# Tuning a helical minibinder against a MaoC-like protein

The starting design is an 86-residue helical minibinder that rests its first and third helices against a MaoC-like domain-containing protein from Alteromonadaceae. All structures and binding effects described here are predicted rather than measured.

Target sequence: MLGLYLQAAMKKAKPFSLADAQSLQRAPVLWENLLPNNKRYQKYCELVGWTQSDTLHPLYWQARSLPLQLKLITGAHSPFAMLGLIHLSNRVTDYTECRPDIPCELIVRFGQIFQHRRGYAFEVVVTASQRGIPVYSAVGTYLARMPHSATGLADWLDDETAIPEEGSELTPLSASGALIRRYARISGDYNPIHLSQLTAKLFGFKRAIAHGMWTAACVISDLQQSQRLAGQKIDVLFKRPLFLPGKANAVVEQTAGNEYTFAVMADGRANEKSVYLIGRLTD

Starting binder: SDDEELLRILRRVLRDMQELGAAPHGEIDERAAVAERSLREAERLVRRMGDPELDILLRMLHANFRGTKEYVARSRVRAAEEAARQ

Structure prediction before any mutation:
């Protein structure tokens, strides 16, 4: 499935050049000042199961920043098409509790660019601060399928995070097309693969798929349902698509004090599993 | 059906945008016009169908088209500036 999508995109794309890499590094940072707690945030919490009224979900800024990230990716300094990007991973640092009633400055920029087996991996760096104090940072890594050329870029190294072997099951995840379309509206992640069967077929999927970050946010909500951790790092690696409508199981293994490894995998037959994402949480 | 026709048109839009992104500097204006025509065709069909998810897709296609045009135009300016320094 993913291979067909990648093949079609690569057949028509121009080779990524050193000039393209230099252009990305010259892109100005984009910024926005916004209040964390509003109706949009409240709807996000409903969709991901976050019930704590006095704390911000540690992954909220990834969703809230996506419109600004997309503006960066589609800007004059970027050779990338927004359509057809694949989210490979997201590394989040939640520094301190964000005050939901105080405006945050949200800043996005490009990070490093790597050569990838199927094109190029590029980073989008997001930071949020309140009154000059950092509260959040993240590095999202996306795959752009483009033919190779001689650029001298470093190779992207695959993440080797292990799947939990002796973990506890969390509450099963259930995703409908309607729920995921609401998440698209709240997050601003309107990648056509999430919207409908028709738009997903354009990219070689039989059905629409759930957002990887919605899945991750649900796991974090369940893991921290009684109390949010104070300061944490959350790393997520996206694997296979979760087709809609669909169910999945989350498995969590505590590897040390406040350190966890988790995975989201197929809900179904006893001997069949498909891993949708793998993650780590450390403090 | 309208769905099959739309998929055919949308695939052409994506191809035309990719070809614009890969355009030699002398072909940018021509390939932008080609991509714009296919996008307008998709827009007409989407308007007839009235599907909210298709309206969202259309907005994303327009944003992607603008971004591609801006990038290739900037690439042409960079090339002209480099040539002038020699």
């Amino acid at each position: 499935m993913l291979g067909l999508y990648l093949q079609a995109a690569m057949k028509k794309a121009k080779p990524f050049s050193l000039a393209d890499a230099q252009s990305l590094q010259r892109a100005p940072v984009l910024w926005e000042n916004l209040l964390p707690n509003n109706k949009r945030y409240q709807k996000y919490c409903e969709l991901v199961g976050w019930t704590q009224s006095d704390t911000l979900h540690p992954l909220y800024w990834q969703a809230r920043s996506l419109p600004l990230q997309l503006k960066l990716i589609t800007g004059a300094h970027s050779p990338f098409a927004m359509l057809g990007l694949i989210h490979l991973s997201n590394r989040v640092t939640d520094y301190t509790e964000c005050r939901p009633d105080i405006p945050c400055e949200l800043i996005v920029r490009f990070g490093q660019i790597f050569q990838h087996r199927r094109g190029y991996a590029f980073e989008v760096v997001v930071t949020a601060s309140q009154r000059g104090i950092p509260v959040y940072s993240a590095v999202g890594t996306y795959l752009a399928r483009m033919p190779h050329s001689a650029t001298g870029l470093a190779d992207w190294l695959d993440d080797e995070t292990a799947i939990p072997e002796e973990g506890s099951e969390l509450t099963p995840l259930s995703a409908s097309g309607a729920l995921i379309r609401r998440y698209a509206r709240i997050s601003g992640d309107y990648n056509p693969i999430h919207l409908s069967q028709l738009t997903a077929k354009l990219f070689g999927f039989k059905r629409a798929i759930a957002h990887g970050m919605w899945t991750a946010a649900c796991v974090i909500s369940d893991l921290q349902q009684s109390q949010r951790l104070a300061g944490q790092k959350i790393d997520v690696l996206f694997k296979r698509p979760l087709f809609l409508p669909g169910k999945a199981n989350a498995v969590v293994e505590q590897t040390a004090g406040n350190e966890y490894t988790f995975a989201v995998m197929a809900d179904g037959r006893a001997n069949e599993k498909s891993v949708y994402l793998i993650g780590r949480l450390t403090d | 059906s309208d769905d099959e026709e739309l998929l055919r048109i949308l695939r052409r839009v994506l191809r035309d945008m990719q070809e614009l992104g890969a355009a030699p500097h002398g072909e940018i204006d021509e390939r932008a016009a080609v991509a714009e025509r296919s996008l307008r065709e998709a827009e007409r069909l989407v308007r007839r169908m009235g599907d909210p998810e298709l309206d969202i897709l259309l907005r994303m296609l327009h944003a992607n088209f603008r971004g591609t045009k801006e990038y290739v135009a900037r690439s042409r300016v960079r090339a002209a500036e480099e040539a002038a320094r020699q």

Binder helix 1 lays L7, L10 and L14 across a hydrophobic patch formed by target L198, L202 and F203. Helix 3 runs from a salt bridge with target R181, past target P192, L83 and M82, to target A76, H77 and D20.

Every mutation is in the binder, and each variant is compared with the baseline, the best design so far.

## 1. N64→F

Problem: What happens when phenylalanine replaces N64 in helix 3?

Solution: The mutation is predicted to destabilize the complex severely and is dropped. N64 sits against target A81 and hydrogen-bonds to the backbone of target M82, whereas the variant has no reliable placement. Phenylalanine cannot make that bond, and its ring may also fit poorly.

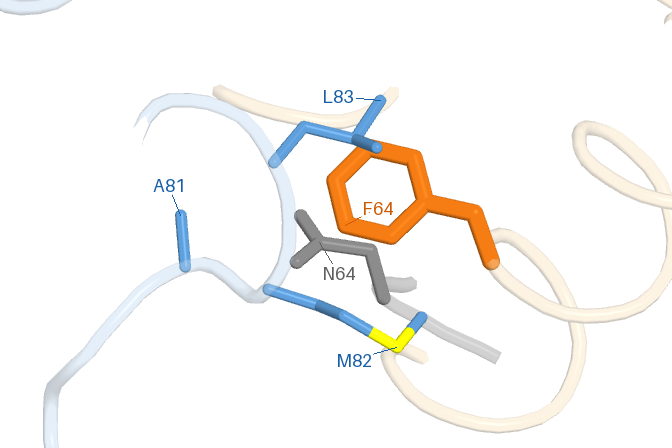
N64→F near target A81, M82 and L83, with the old side chain gray, the new one orange and target residues blue. In every panel, a dashed line is a polar contact in that particular model; some don't hold up in repeat predictions, and the text doesn't count them.

## 2. L10→F

Problem: How does phenylalanine fare in place of L10 in helix 1?

Solution: It underperforms in silico, so leucine stays. Either residue meets target L202, but with F10, binder D3 and L54 lose target L198, and binder L7 loses target K201. The extra bulk may nudge these neighbors away.

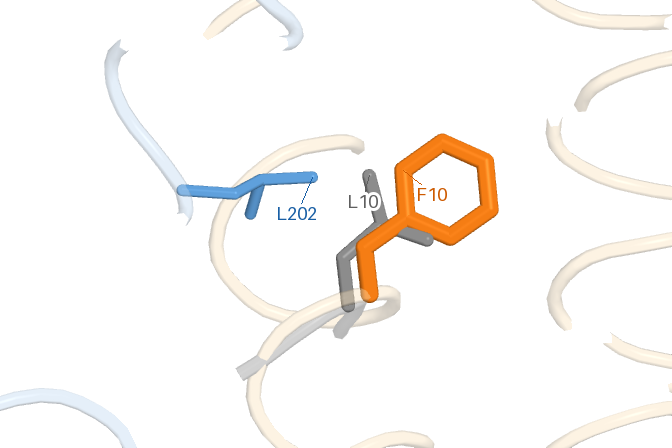
L10→F beside target L202.

## 3. L57→H

Problem: What does histidine do at position 57 in helix 3?

Solution: L57→H is predicted to be highly damaging, and the baseline stands. Leucine nestles against target P192 and T199, while the histidine variant cannot be positioned with confidence. A polar ring probably suits this largely hydrophobic site poorly.

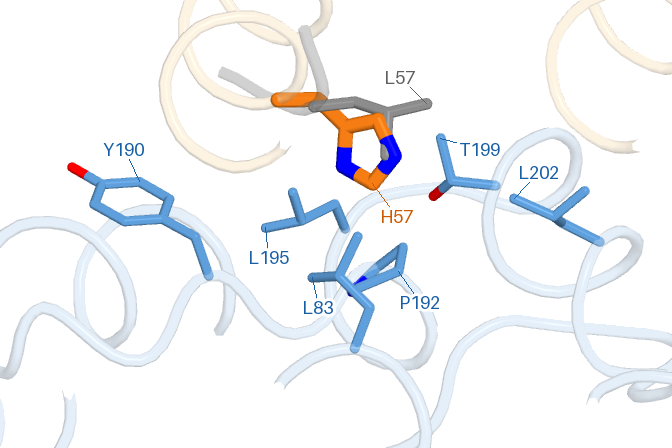
L57→H among target L83, Y190, P192, L195, T199 and L202.

## 4. R15→E

Problem: Does reversing a helix 1 charge with R15→E matter?

Solution: The swap is predicted to be tolerated, without a gain, and is not kept. Neither side chain makes a lasting contact with the target, which likely explains the indifference.

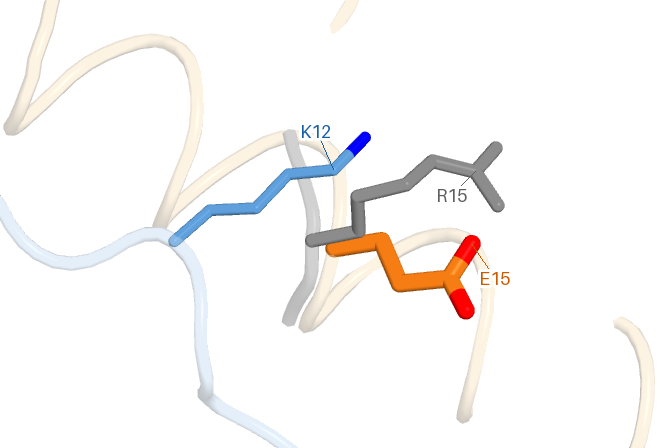
R15→E with target K12.

## 5. L61→I

Problem: What follows when L61 in helix 3 becomes its isomer, isoleucine?

Solution: Predicted binding is essentially unchanged, so L61 remains. Leucine rests on target L83, which isoleucine only grazes, while binder Q18 picks up a contact with target A13. These small shifts may offset each other.

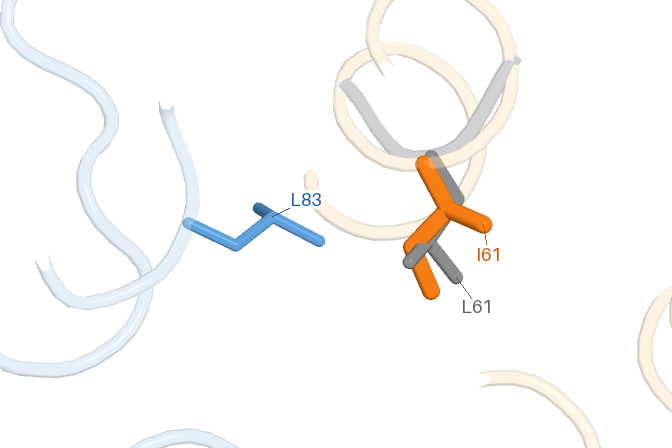
L61→I beside target L83.

## 6. E53→Q

Problem: How does the complex respond when E53→Q removes a charge from helix 3?

Solution: The variant runs level with the baseline in silico and is set aside. Glutamine still leans on target R181 but gives up the salt bridge and a contact with target L195. That ion pair apparently adds little, perhaps because water competes for both charges.

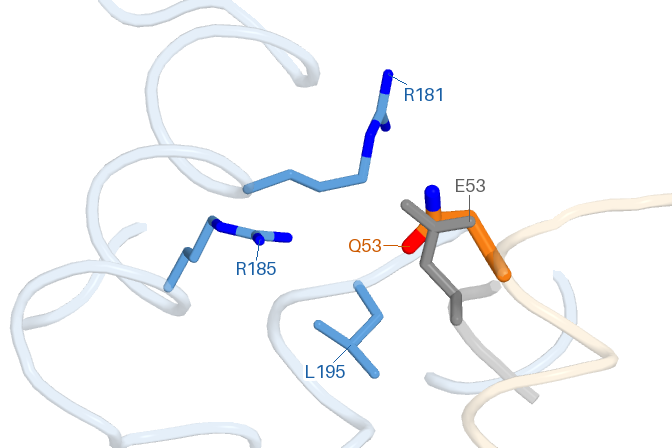
E53→Q near target R181, R185 and L195.

## 7. L14→F

Problem: What is the effect of L14→F in helix 1?

Solution: Strong destabilization is predicted, and leucine is retained. L14 fits against target L202 and F203, but with F14 no convincing bound arrangement emerges. Both side chains are hydrophobic, so size or shape is the likely difficulty.

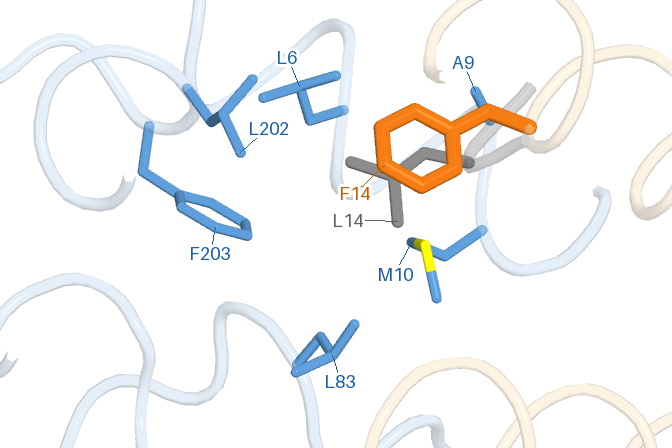
L14→F among target L6, A9, M10, L83, L202 and F203.

## 8. A22→Y

Problem: What if the small A22 in helix 1 grows into a tyrosine?

Solution: This mutation is predicted to be neutral and is not carried forward. Alanine touches target K14, while tyrosine also reaches target M10, A13 and M146. Binder R78 also ceases to lie near the like-charged target R26. These favorable-looking changes do not explain the flat result.

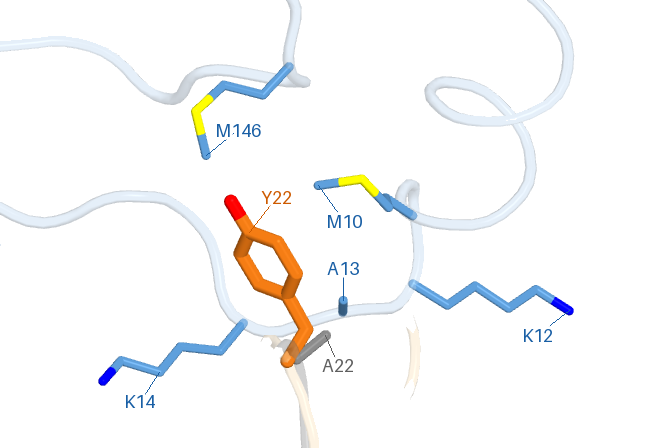
A22→Y with target M10, K12, A13, K14 and M146.

## 9. L7→A

Problem: What comes of trimming L7 in helix 1 to alanine?

Solution: The variant underperforms badly in silico and is discarded. L7 spans target L198, K201 and L202, and without it the binder's position becomes uncertain. A methyl group is probably too short to cover this patch.

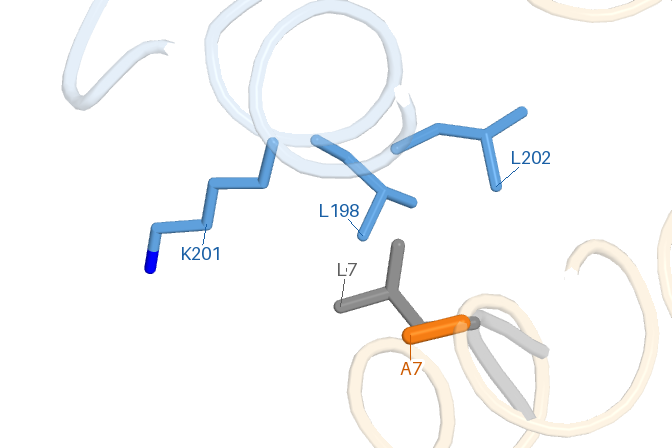
L7→A, with the variant laid onto the earlier design's pose, beside target L198, K201 and L202.

## 10. N64→Q

Problem: Does lengthening N64 by one methylene, to glutamine, make a difference?

Solution: N64→Q is predicted to stabilize the complex and enters the baseline. Glutamine preserves both the contact with target A81 and the hydrogen bond to the target M82 backbone. Binder Q18 gains target A13, though that also happens with the neutral L61→I. The longer amide may reach its partner more comfortably, but the contacts alone do not settle this.

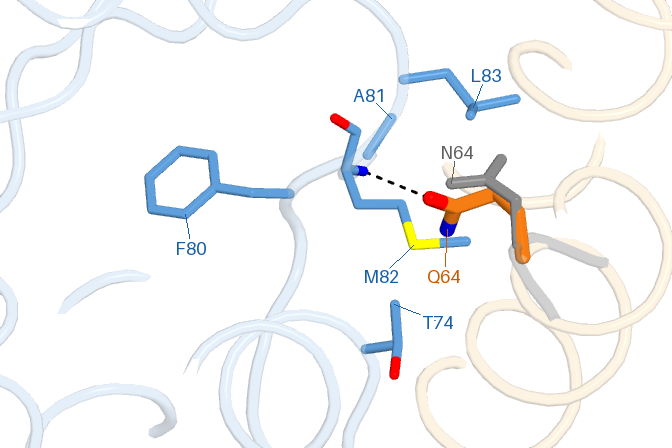
N64→Q near target T74, F80, A81, M82 and L83.

## 11. R74→Y

Problem: How does tyrosine compare with R74, farther along helix 3?

Solution: Tyrosine outperforms arginine in silico and is adopted. Both lie against target A76 and H77 and hydrogen-bond to the histidine. Elsewhere, binder R78 gains a salt bridge with target D20 while approaching the positive target K14. Binder A22 trades its packing against that lysine for a backbone-to-backbone hydrogen bond, and binder Q18 loses target A13. The stiffer ring may seat this end of the binder more favorably.

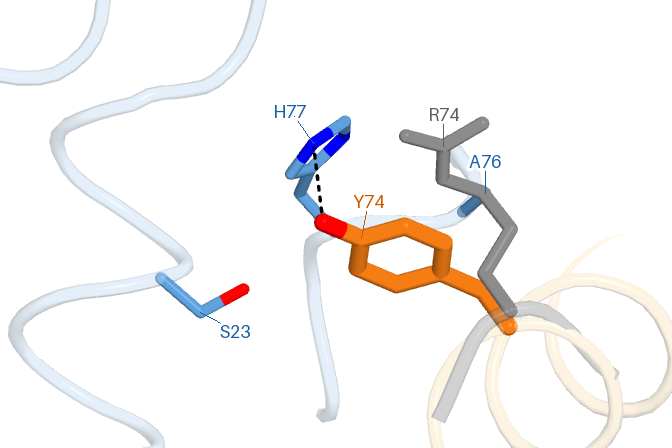
R74→Y with target S23, A76 and H77.

## 12. E70→R

Problem: What does the charge reversal E70→R do in helix 3?

Solution: It is predicted to be advantageous, giving a new baseline. Arginine keeps the contact with target A76 and adds a hydrogen bond to the backbone of target T74. The benefit could come from that bond or simply from removing glutamate, whose negative charge may sit poorly near backbone carbonyls.

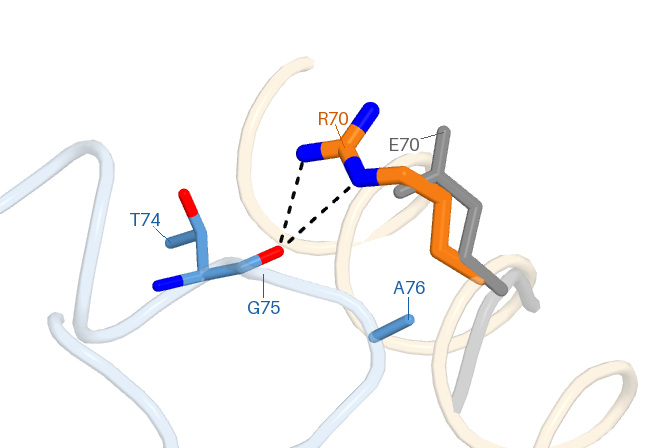
E70→R beside target T74, G75 and A76.

## 13. L10→G and A63→I

Problem: What happens when L10→G in helix 1 accompanies A63→I in helix 3?

Solution: Together they are predicted to stabilize the complex, and both are kept. Glycine nearly gives up leucine's contact with target L202, while isoleucine settles against target M82, which alanine only brushed. Binder L6 also gains target L198. Fuller packing on the methionine or less crowding at position 10 could help, but neither mutation is tested alone.

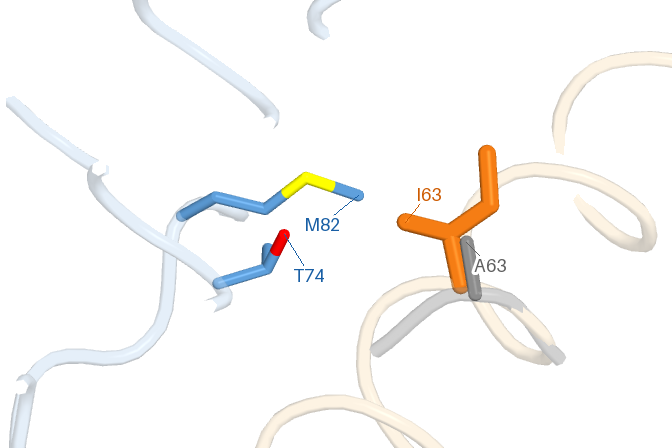
A63→I near target T74 and M82.

## 14. L54→A and Q64→R

Problem: How do L54→A and Q64→R, both in helix 3, act together?

Solution: The pair is predicted to be very damaging, so neither is kept. The binder shifts to a different pose, where A54 scarcely reaches leucine's former partner, target L198. In the baseline, Q64 lies against target A81, M82 and L83 and makes its backbone hydrogen bond, whereas R64 merely skims target A9, M10 and L83. Lost hydrophobic packing, the lost amide or both could be responsible.

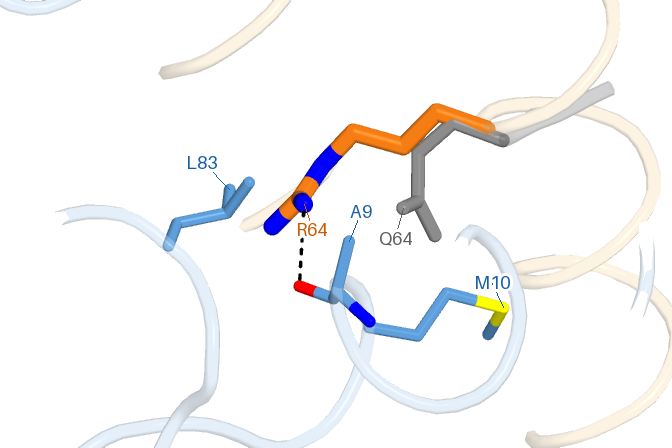
Q64→R, with the old binder laid onto the new pose, near target A9, M10 and L83.

## 15. R70→A

Problem: What changes when R70 is shortened to alanine?

Solution: R70→A is predicted to be tolerated but offers no advantage, so arginine stays. Alanine still touches target A76 and loses the hydrogen bond to target T74. This suggests that the earlier gain at this position owes more to removing glutamate than to adding that bond.

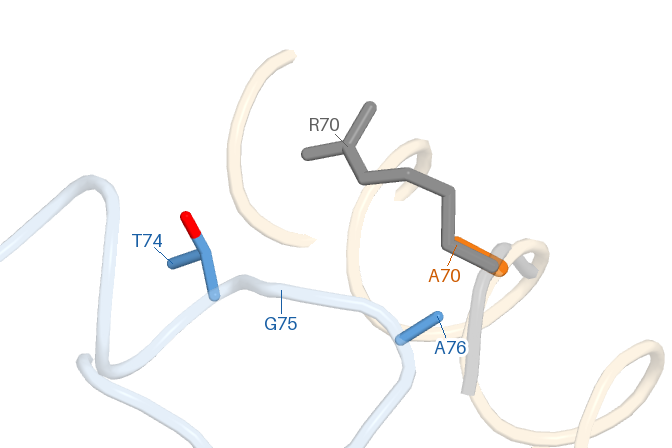
R70→A beside target T74, G75 and A76.

## The resulting design

The best design is variant 13, which carries L10→G, A63→I, N64→Q, E70→R and R74→Y. It far outperforms the starting binder in silico, and its interface is predicted with confidence.

Final binder: SDDEELLRIGRRVLRDMQELGAAPHGEIDERAAVAERSLREAERLVRRMGDPELDILLRMLHIQFRGTKRYVAYSRVRAAEEAARQ

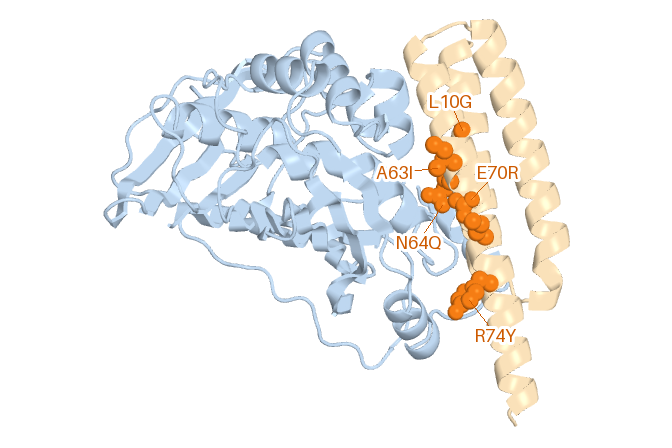
The whole final complex, with the target pale blue, the binder pale orange and side chains that differ from the start as orange spheres.

## What this target wants from a binder

The predictions favor leucines at binder positions 7, 14 and 57, covering the target surface around P192, L198, L202 and F203. Shrinking the first to alanine, enlarging the second to phenylalanine or making the third histidine each carries a large predicted cost. Phenylalanine is also disfavored at position 10, while glycine there is favored in combination with I63, which rests on target M82.

At binder position 64, the predictions favor an amide that can hydrogen-bond to the target M82 backbone, with glutamine ahead of asparagine. They argue against phenylalanine there, and against arginine combined with L54→A. Near target A76 and H77, they prefer tyrosine to arginine at binder position 74, and arginine or alanine to glutamate at 70.

Binder positions 15, 22, 53 and 61 each accept the one substitution tried. An extra contact or salt bridge does not by itself improve predicted binding, which appears to depend more on well-fitted leucines and a well-placed amide.